# Mutating a minibinder against a MarR family regulator

The target was a DNA-binding MarR family transcriptional regulator from Actinomycetes, possibly one domain of the full protein. Its binding site was mostly helical, with short loops and a mix of nonpolar, polar and charged side chains.

Target sequence: MSTDPSAVFRRYLSALVLHSLASAEAAGLNATDYFVLNLLDLTGPLTSGELARWTGLSTGATTRMIDRLEQRGHVRRGYDPNDRRKVVVELGKPPKNVDKAVAGARRRIGAVIAEYSESEQATLFRYFAQAADAYQASTEELIERRTSMS

Starting binder, a 67-residue helical minibinder: SFQEEYDYLLSLFNPSEQKDIQKDVSSFIKRYKKMYGDDDDEDNKKFFARAILRYMRSLYIFKLILQ

Structure prediction before any mutation:
């Protein structure tokens, strides 16, 4: 296995992509639906407009996705308390097979993390938090440029 | 288009890196087709195509960070 940092990062990203696809398959969901459920788990409730922005789907496609997930009980529609015209989407029941599909990864990644000291774990999670913020800021800048150029 | 953006992003890498990326992307596509077939919903295909591009952009940004 290469020790080149770029090759290591590529292998890590590739593993995440393939695992995400395998997890969606295990849950009986398409990739978009699986992504949305994980996003809602992470962020809490989101408006349909926010979901469309994160997924890159049109308004119609977003509505079809929400309808499909709601029909299965995986999401619920509510209202923004400050604007009842805004539909807010929140998590419902998890897909039946998702817990089993991700339990192995949770156990294996947990074991990897546990091999690090408390100080090393703090450093690792500080990096992930800071990197997430940096990627979010960079993403927003790129979206703004595309909007301005179009 | 996906193809134009893919070709552009790929061109940012040297030939060896391009081969590695193409192998990974082929693996992603093979897995996707096994799950959903060739005639999957267009919205899901678009989301997946964007995921491929995000993978490539993330690699390039990381490459620049290490320079």
């Amino acid at each position: 296995m290469s020790t080149d940092p770029s090759a290591v990062f590529r292998r890590y990203l590739s593993a995440l992509v393939l695992h995400s696809l395998a997890s969606a398959e295990a849950a009986g969901l398409n990739a978009t639906d699986y992504f949305v459920l994980n996003l809602l788990d992470l962020t809490g409730p989101l408006t349909s407009g926010e979901l469309a922005r994160w997924t890159g789907l049109s308004t119609g496609a977003t509505t079809r996705m929400i309808d499909r997930l709601e029909q299965r009980g995986h999401v619920r529609r509510g209202y923004d308390p400050n604007d009842r015209r805004k539909v807010v989407v929140e998590l419902g029941k998890p897909p039946k097979n998702v817990d089993k599909a991700v339990a192995g990864a949770r156990r294996r990644i947990g074991a990897v993390i546990a091999e690090y000291s408390e100080s090393e774990q703090a450093t690792l999670f500080r990096y992930f938090a800071q990197a997430a913020d940096a990627y979010q800021a960079s993403t927003e800048e790129l979206i703004e440029r595309r909007t301005s150029m179009s | 288009s996906f193809q134009e953006e893919y070709d552009y992003l790929l061109s940012l890498f040297n030939p060896s890196e391009q081969k590695d990326i193409q192998k990974d992307v082929s693996s992603f596509i093979k897995r996707y087709k096994k799950m959903y077939g060739d005639d999957d919903d267009e919205d899901n295909k678009k989301f997946f195509a964007r995921a491929i591009l995000r993978y490539m952009r993330s690699l390039y940004i990381f490459k620049l960070i290490l320079q």

Every structure and outcome here was computed, and none was measured. Each candidate was made from the current lead, initially the starting binder, and compared with it.

## 1. Arg50 and Leu59

Mutating arginine 50 to asparagine and leucine 59 to tyrosine strengthened predicted binding. In the binder's third helix, Arg50 had rested against target Gly56, whereas Asn50 hydrogen-bonded to its backbone. Tyr59 kept leucine's contact with target Arg10 but traded Phe9 and Leu13 for Ser6. Either mutation could have been responsible, and both entered the current lead.

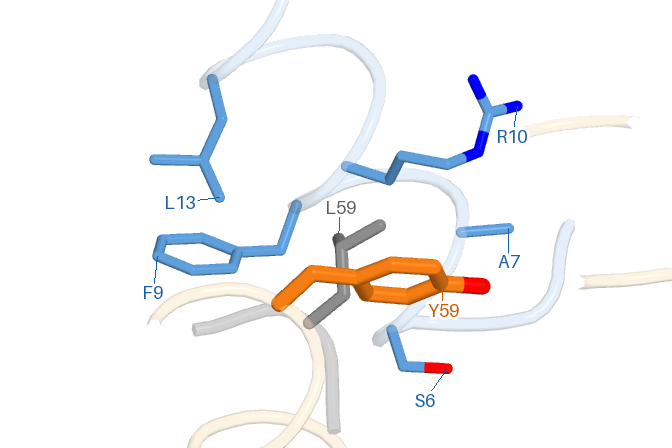
Leucine 59 to tyrosine near target Ser6, Phe9, Arg10 and Leu13, with the old side chain gray, the new one orange and target residues blue. Each close-up shows one of several predicted models, with close polar atoms joined by dashes; the text goes by what most predictions agree on, which may be fewer bonds.

## 2. Asp43

Changing aspartate 43 to phenylalanine gave a candidate inferior by the score. Asp43 had touched target Ala61 and formed a salt bridge with Arg64. The ring lay against target Thr32 and Leu57 instead, which apparently did not repay the lost charge pair.

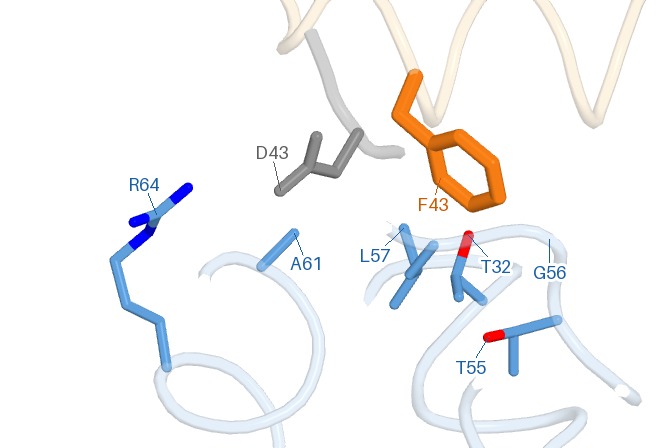
Aspartate 43 to phenylalanine, with target Thr32, Leu57, Ala61 and Arg64.

## 3. Asn50

Asparagine 50 to aspartate left predicted binding about the same. The hydrogen bond to target Gly56 disappeared with no steady replacement, suggesting that it contributed little. The lead kept asparagine.

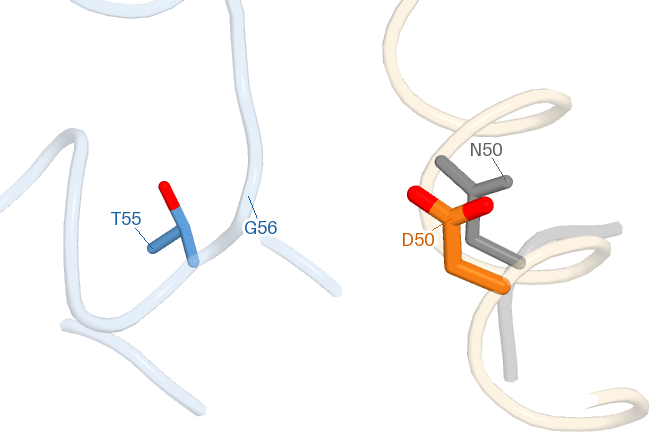
Asparagine 50 to aspartate, beside target Thr55 and Gly56.

## 4. Tyr55 and Ile61

With tyrosine 55 to glutamate and isoleucine 61 to valine, predicted binding was far weaker. Tyr55 had covered target Arg10, Leu13 and Ser14, and Ile61 had touched target Tyr135. The mutant could not be placed reliably on the target. Putting a charge beside a leucine may have been costly, but the two mutations were not separated.

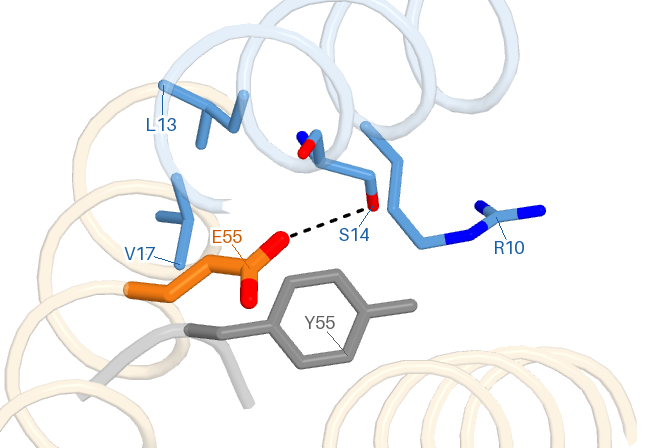
Tyrosine 55 to glutamate, with target Arg10, Leu13, Ser14 and Val17.

## 5. Tyr36 and Tyr59

Tyrosine 36 to asparagine, paired with tyrosine 59 to leucine, was inferior by the score. From the second helix, Tyr36 had hydrogen-bonded to the backbone of target Leu29 and leaned on Asn30. The shorter asparagine only grazed Asn30, perhaps lacking the reach. Leu59 regained its original contacts with target Phe9 and Leu13, and either change could have caused the decline.

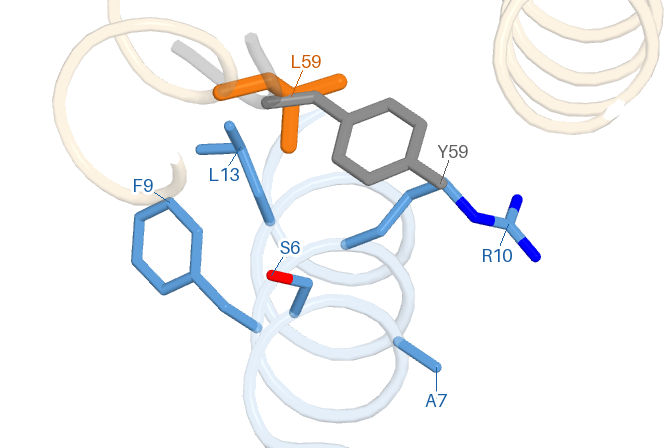
Tyrosine 59 to leucine, near target Ser6, Phe9, Arg10 and Leu13.

## 6. Lys46

Predicted binding grew stronger on mutating lysine 46 to glutamate. Lysine had hardly reached the target loop, while glutamate packed against its Leu57 and hydrogen-bonded to the backbone of Ser58. A carboxylate can accept a bond from a backbone NH, which lysine cannot, and this may explain the gain. Binder Glu5 also formed a salt bridge with target Arg146. This became the current lead.

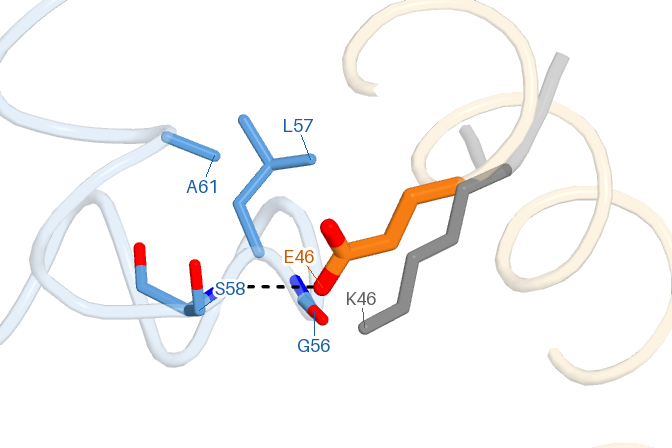
Lysine 46 to glutamate, with target Gly56, Leu57, Ser58 and Ala61.

## 7. Glu5 and Tyr59

The combination of glutamate 5 to glutamine and tyrosine 59 to alanine weakened predicted binding. Neutral Gln5, in the first helix, lost the salt bridge to target Arg146. Ala59 touched target Arg10 but no longer Ser6, and binder Asp24 lost its bridge to Arg10. These losses may have added up.

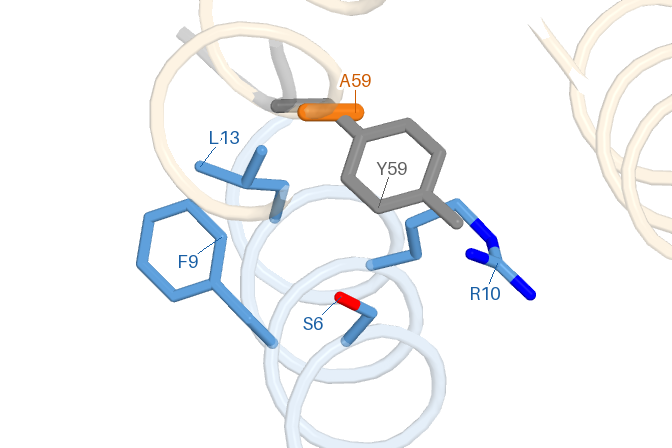
Tyrosine 59 to alanine, with target Ser6, Phe9, Arg10 and Leu13.

## 8. Asn44

Asparagine 44 to aspartate proved superior by the score. Near the start of the third helix, Asn44 had touched target Asn30 and hydrogen-bonded to Thr32. Aspartate kept those contacts and added packing and a backbone bond with target Ala31, while binder Asp41 gained a bond to Asn30. Negative charge probably suited the backbone NH groups where this target helix began. The mutation joined the current lead.

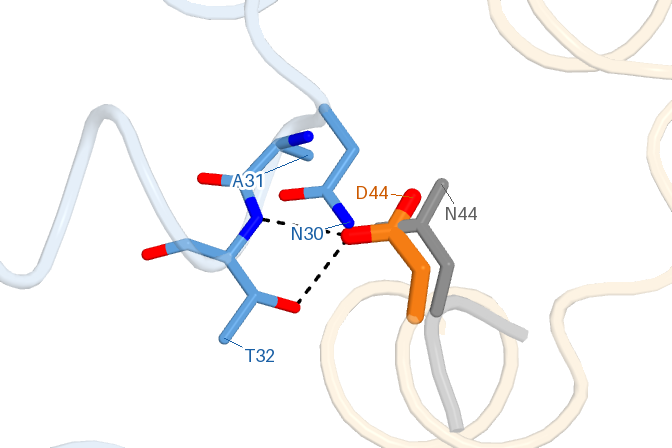
Asparagine 44 to aspartate, facing target Asn30, Ala31 and Thr32.

## 9. Asp24 and Glu46

Mutating aspartate 24 to tyrosine and glutamate 46 to valine made predicted binding far weaker. Tyr24 lay against target Arg10 and Ser14 without the former salt bridge to Arg10. Val46 still touched target Leu57 but could not hydrogen-bond to Ser58. New hydrogen bonds from binder Tyr55 and Tyr59 apparently failed to compensate for removing both acids.

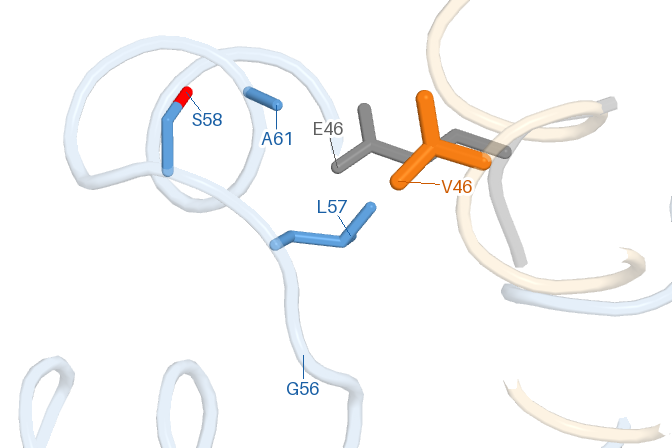
Glutamate 46 to valine, near target Gly56, Leu57 and Ser58.

## 10. Tyr59

On its own, tyrosine 59 to alanine was roughly level by the score and was not kept. The contact with target Ser6 and the bridge from binder Asp24 to target Arg10 vanished again, so neither seemed essential. This pointed toward the Glu5 mutation in candidate 7, although the lead had since changed.

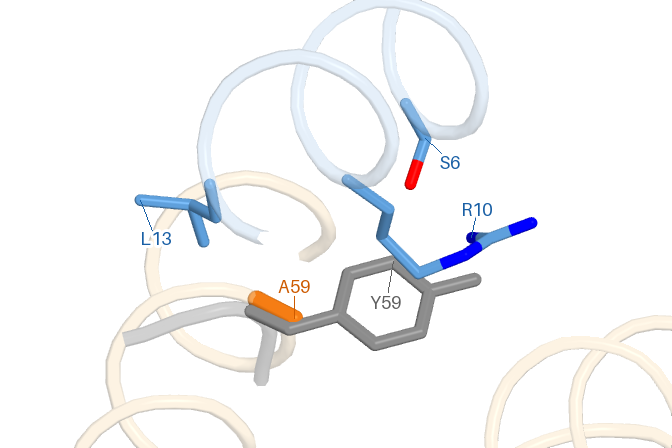
Tyrosine 59 to alanine, beside target Ser6, Arg10 and Leu13.

## 11. Met35 and Phe48

Predicted binding barely moved with methionine 35 to leucine and phenylalanine 48 to valine. Leu35 kept target Leu21 and Glu25 but lost Ala22, and Val48 only brushed Leu21, where the ring had packed. Binder Tyr32 newly touched that leucine, possibly compensating. The lead was unchanged.

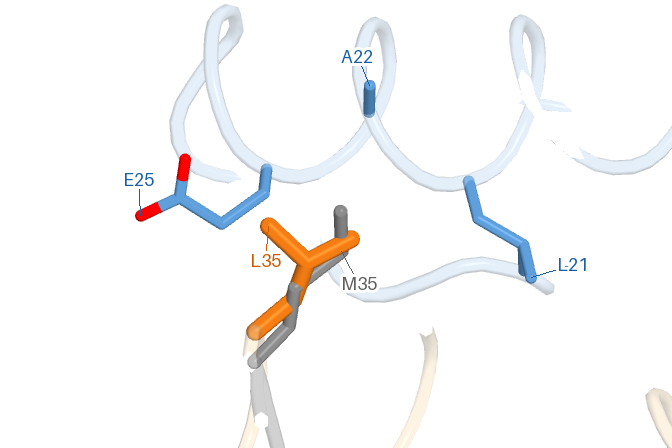
Methionine 35 to leucine, with target Leu21, Ala22 and Glu25.

## 12. Asp24 and Ser58

A candidate carrying aspartate 24 to serine and serine 58 to phenylalanine was inferior by the score. Ser24 gave up the bridge to target Arg10. Phe58 kept serine's contact with target Leu13 and reached Tyr135, which binder Phe62 stopped touching. The new ring may have crowded its neighbor, though its effect was not isolated.

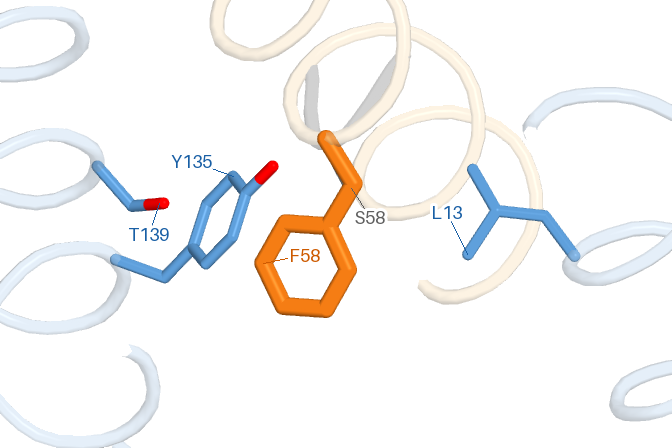
Serine 58 to phenylalanine, among target Leu13, Tyr135 and Thr139.

## 13. Ser27 and Tyr36

Serine 27 to tryptophan with tyrosine 36 to tryptophan produced no clear change in predicted binding. Trp27 packed against target Leu18, which serine had scarcely reached. Trp36 lost the backbone bonds to target Glu25 and Leu29 but added contacts with Leu21 and Ala24. Extra packing may have offset the lost bonds, and neither mutation was retained.

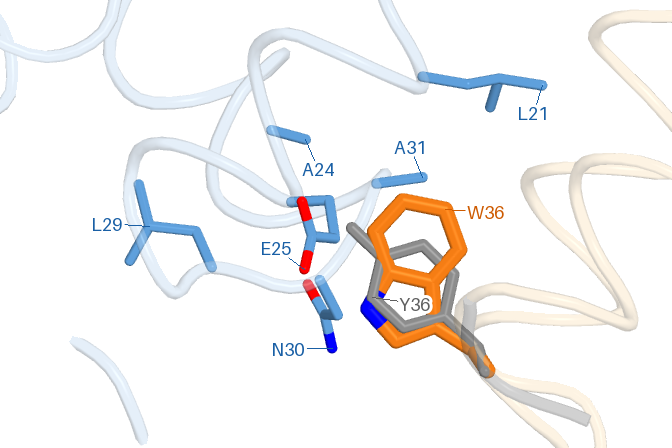
Tyrosine 36 to tryptophan, with target Leu21, Ala24, Glu25, Leu29 and Asn30.

## 14. Arg31 and Phe62

Arginine 31 to valine plus phenylalanine 62 to methionine roughly tied the current lead by the score, without replacing it. Valine preserved the contacts with target Leu18 and Leu21, while methionine held target Phe9 but lost Ser6 and Tyr135. The bridge from binder Glu5 to target Arg146 also vanished, cautioning against blaming it alone for candidate 7.

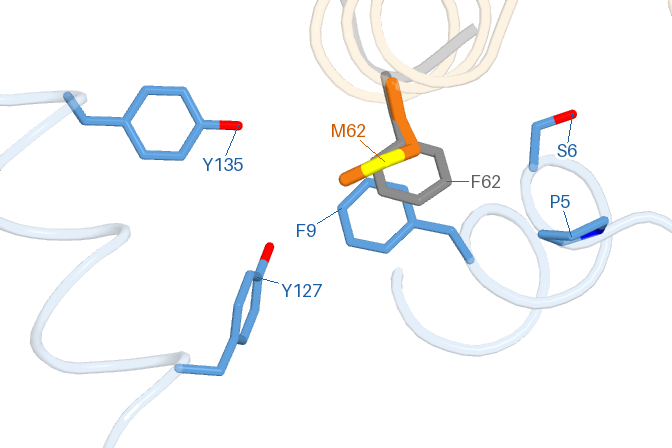
Phenylalanine 62 to methionine, near target Ser6, Phe9 and Tyr135.

## 15. Met35

Methionine 35 to leucine alone left predicted binding essentially unchanged. Leucine again touched target Leu21 and Glu25 without Ala22, so either nonpolar side chain seemed adequate. Comparison with candidate 11 suggested that Val48 had also cost little. The lead kept methionine.

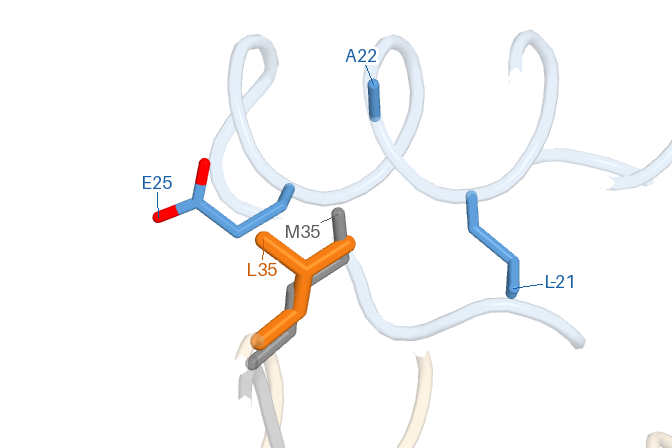
Methionine 35 to leucine, against target Leu21, Ala22 and Glu25.

## 16. Phe47

Changing phenylalanine 47 to lysine was far inferior by the score. The ring had sat among target Ala31, Thr32, Phe35 and Thr55, and the mutant yielded no trustworthy binding arrangement. Lysine probably both removed key packing and brought charge into a largely nonpolar pocket.

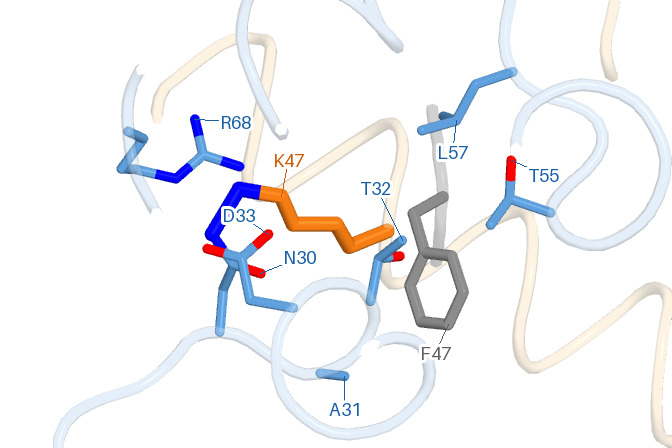
Phenylalanine 47 to lysine, with target Ala31, Thr32, Thr55 and Leu57.

## 17. Asp41

Aspartate 41 to tryptophan weakened predicted binding. From a binder loop, Asp41 had hydrogen-bonded to target Asn30, whereas tryptophan found no lasting partner. The likely cost was exchanging a polar contact for a bulky ring with nothing to pack against.

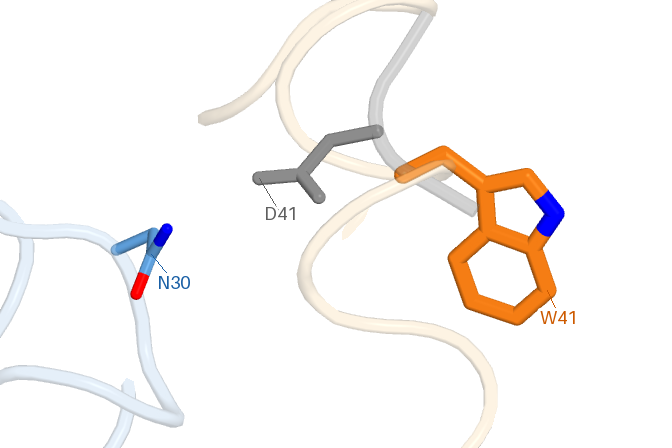
Aspartate 41 to tryptophan, beside target Asn30.

## 18. Asn50 and Tyr55

Together, asparagine 50 to glutamine and tyrosine 55 to leucine were inferior by the score. Gln50 lost the bond to target Gly56, and Leu55 kept target Leu13 but exchanged Arg10 and Ser14 for Val17. Since that bond had seemed dispensable in candidate 3, losing the aromatic ring was the likelier cause.

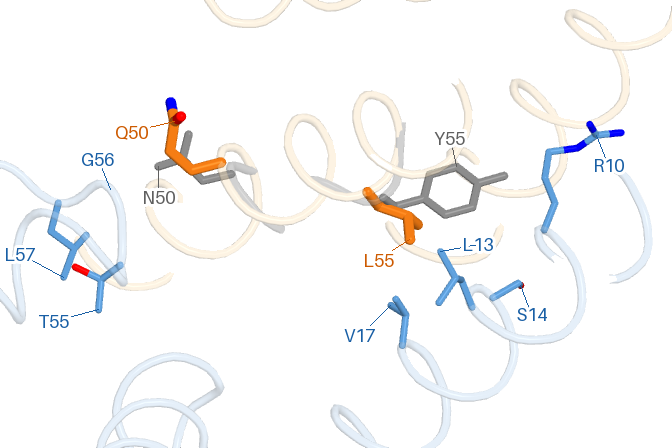
Tyrosine 55 to leucine and asparagine 50 to glutamine, with target Arg10, Leu13, Ser14, Val17 and Gly56.

## The best design

Candidate 8 was best overall, carrying Asp44, Glu46, Asn50 and Tyr59. It was far superior to the starting binder by the score, and its interface was predicted with confidence.

Final binder: SFQEEYDYLLSLFNPSEQKDIQKDVSSFIKRYKKMYGDDDDEDDKEFFANAILRYMRSYYIFKLILQ

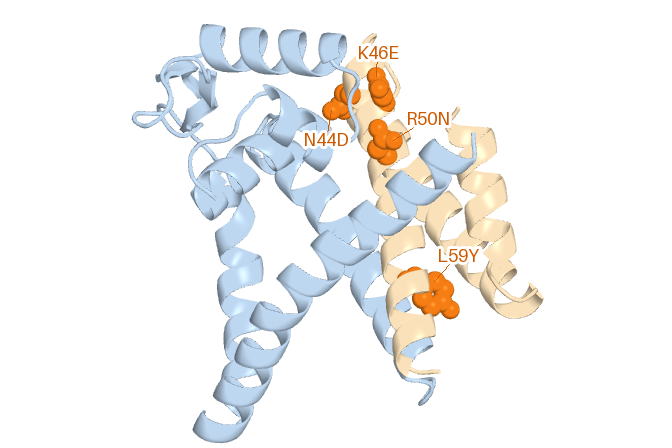
The final complex, with the target pale blue, the binder pale orange and side chains that differ from the start as orange spheres.

## What this target wanted

The predictions favored an aromatic anchor, binder Phe47, in the pocket around target Phe35, with acidic residues nearby. Binder Asp41 and Asp44 engaged the target from Asn30 to Thr32, Asp43 paired with target Arg64, and Glu46 bonded to the backbone of target Ser58. On evidence from paired mutations only, they also favored binder Tyr55 over target Arg10, Leu13 and Ser14, a large aromatic at binder position 36 and a small residue at 58.

Binder positions 35, 50 and 59 tolerated the single substitutions tried on the lead, and 27, 31, 48 and 62 appeared flexible in pairs. The predictions argued against lysine in the anchor pocket, against removing the ring at binder position 55, and against trading the binder's interface acids for bulky nonpolar side chains.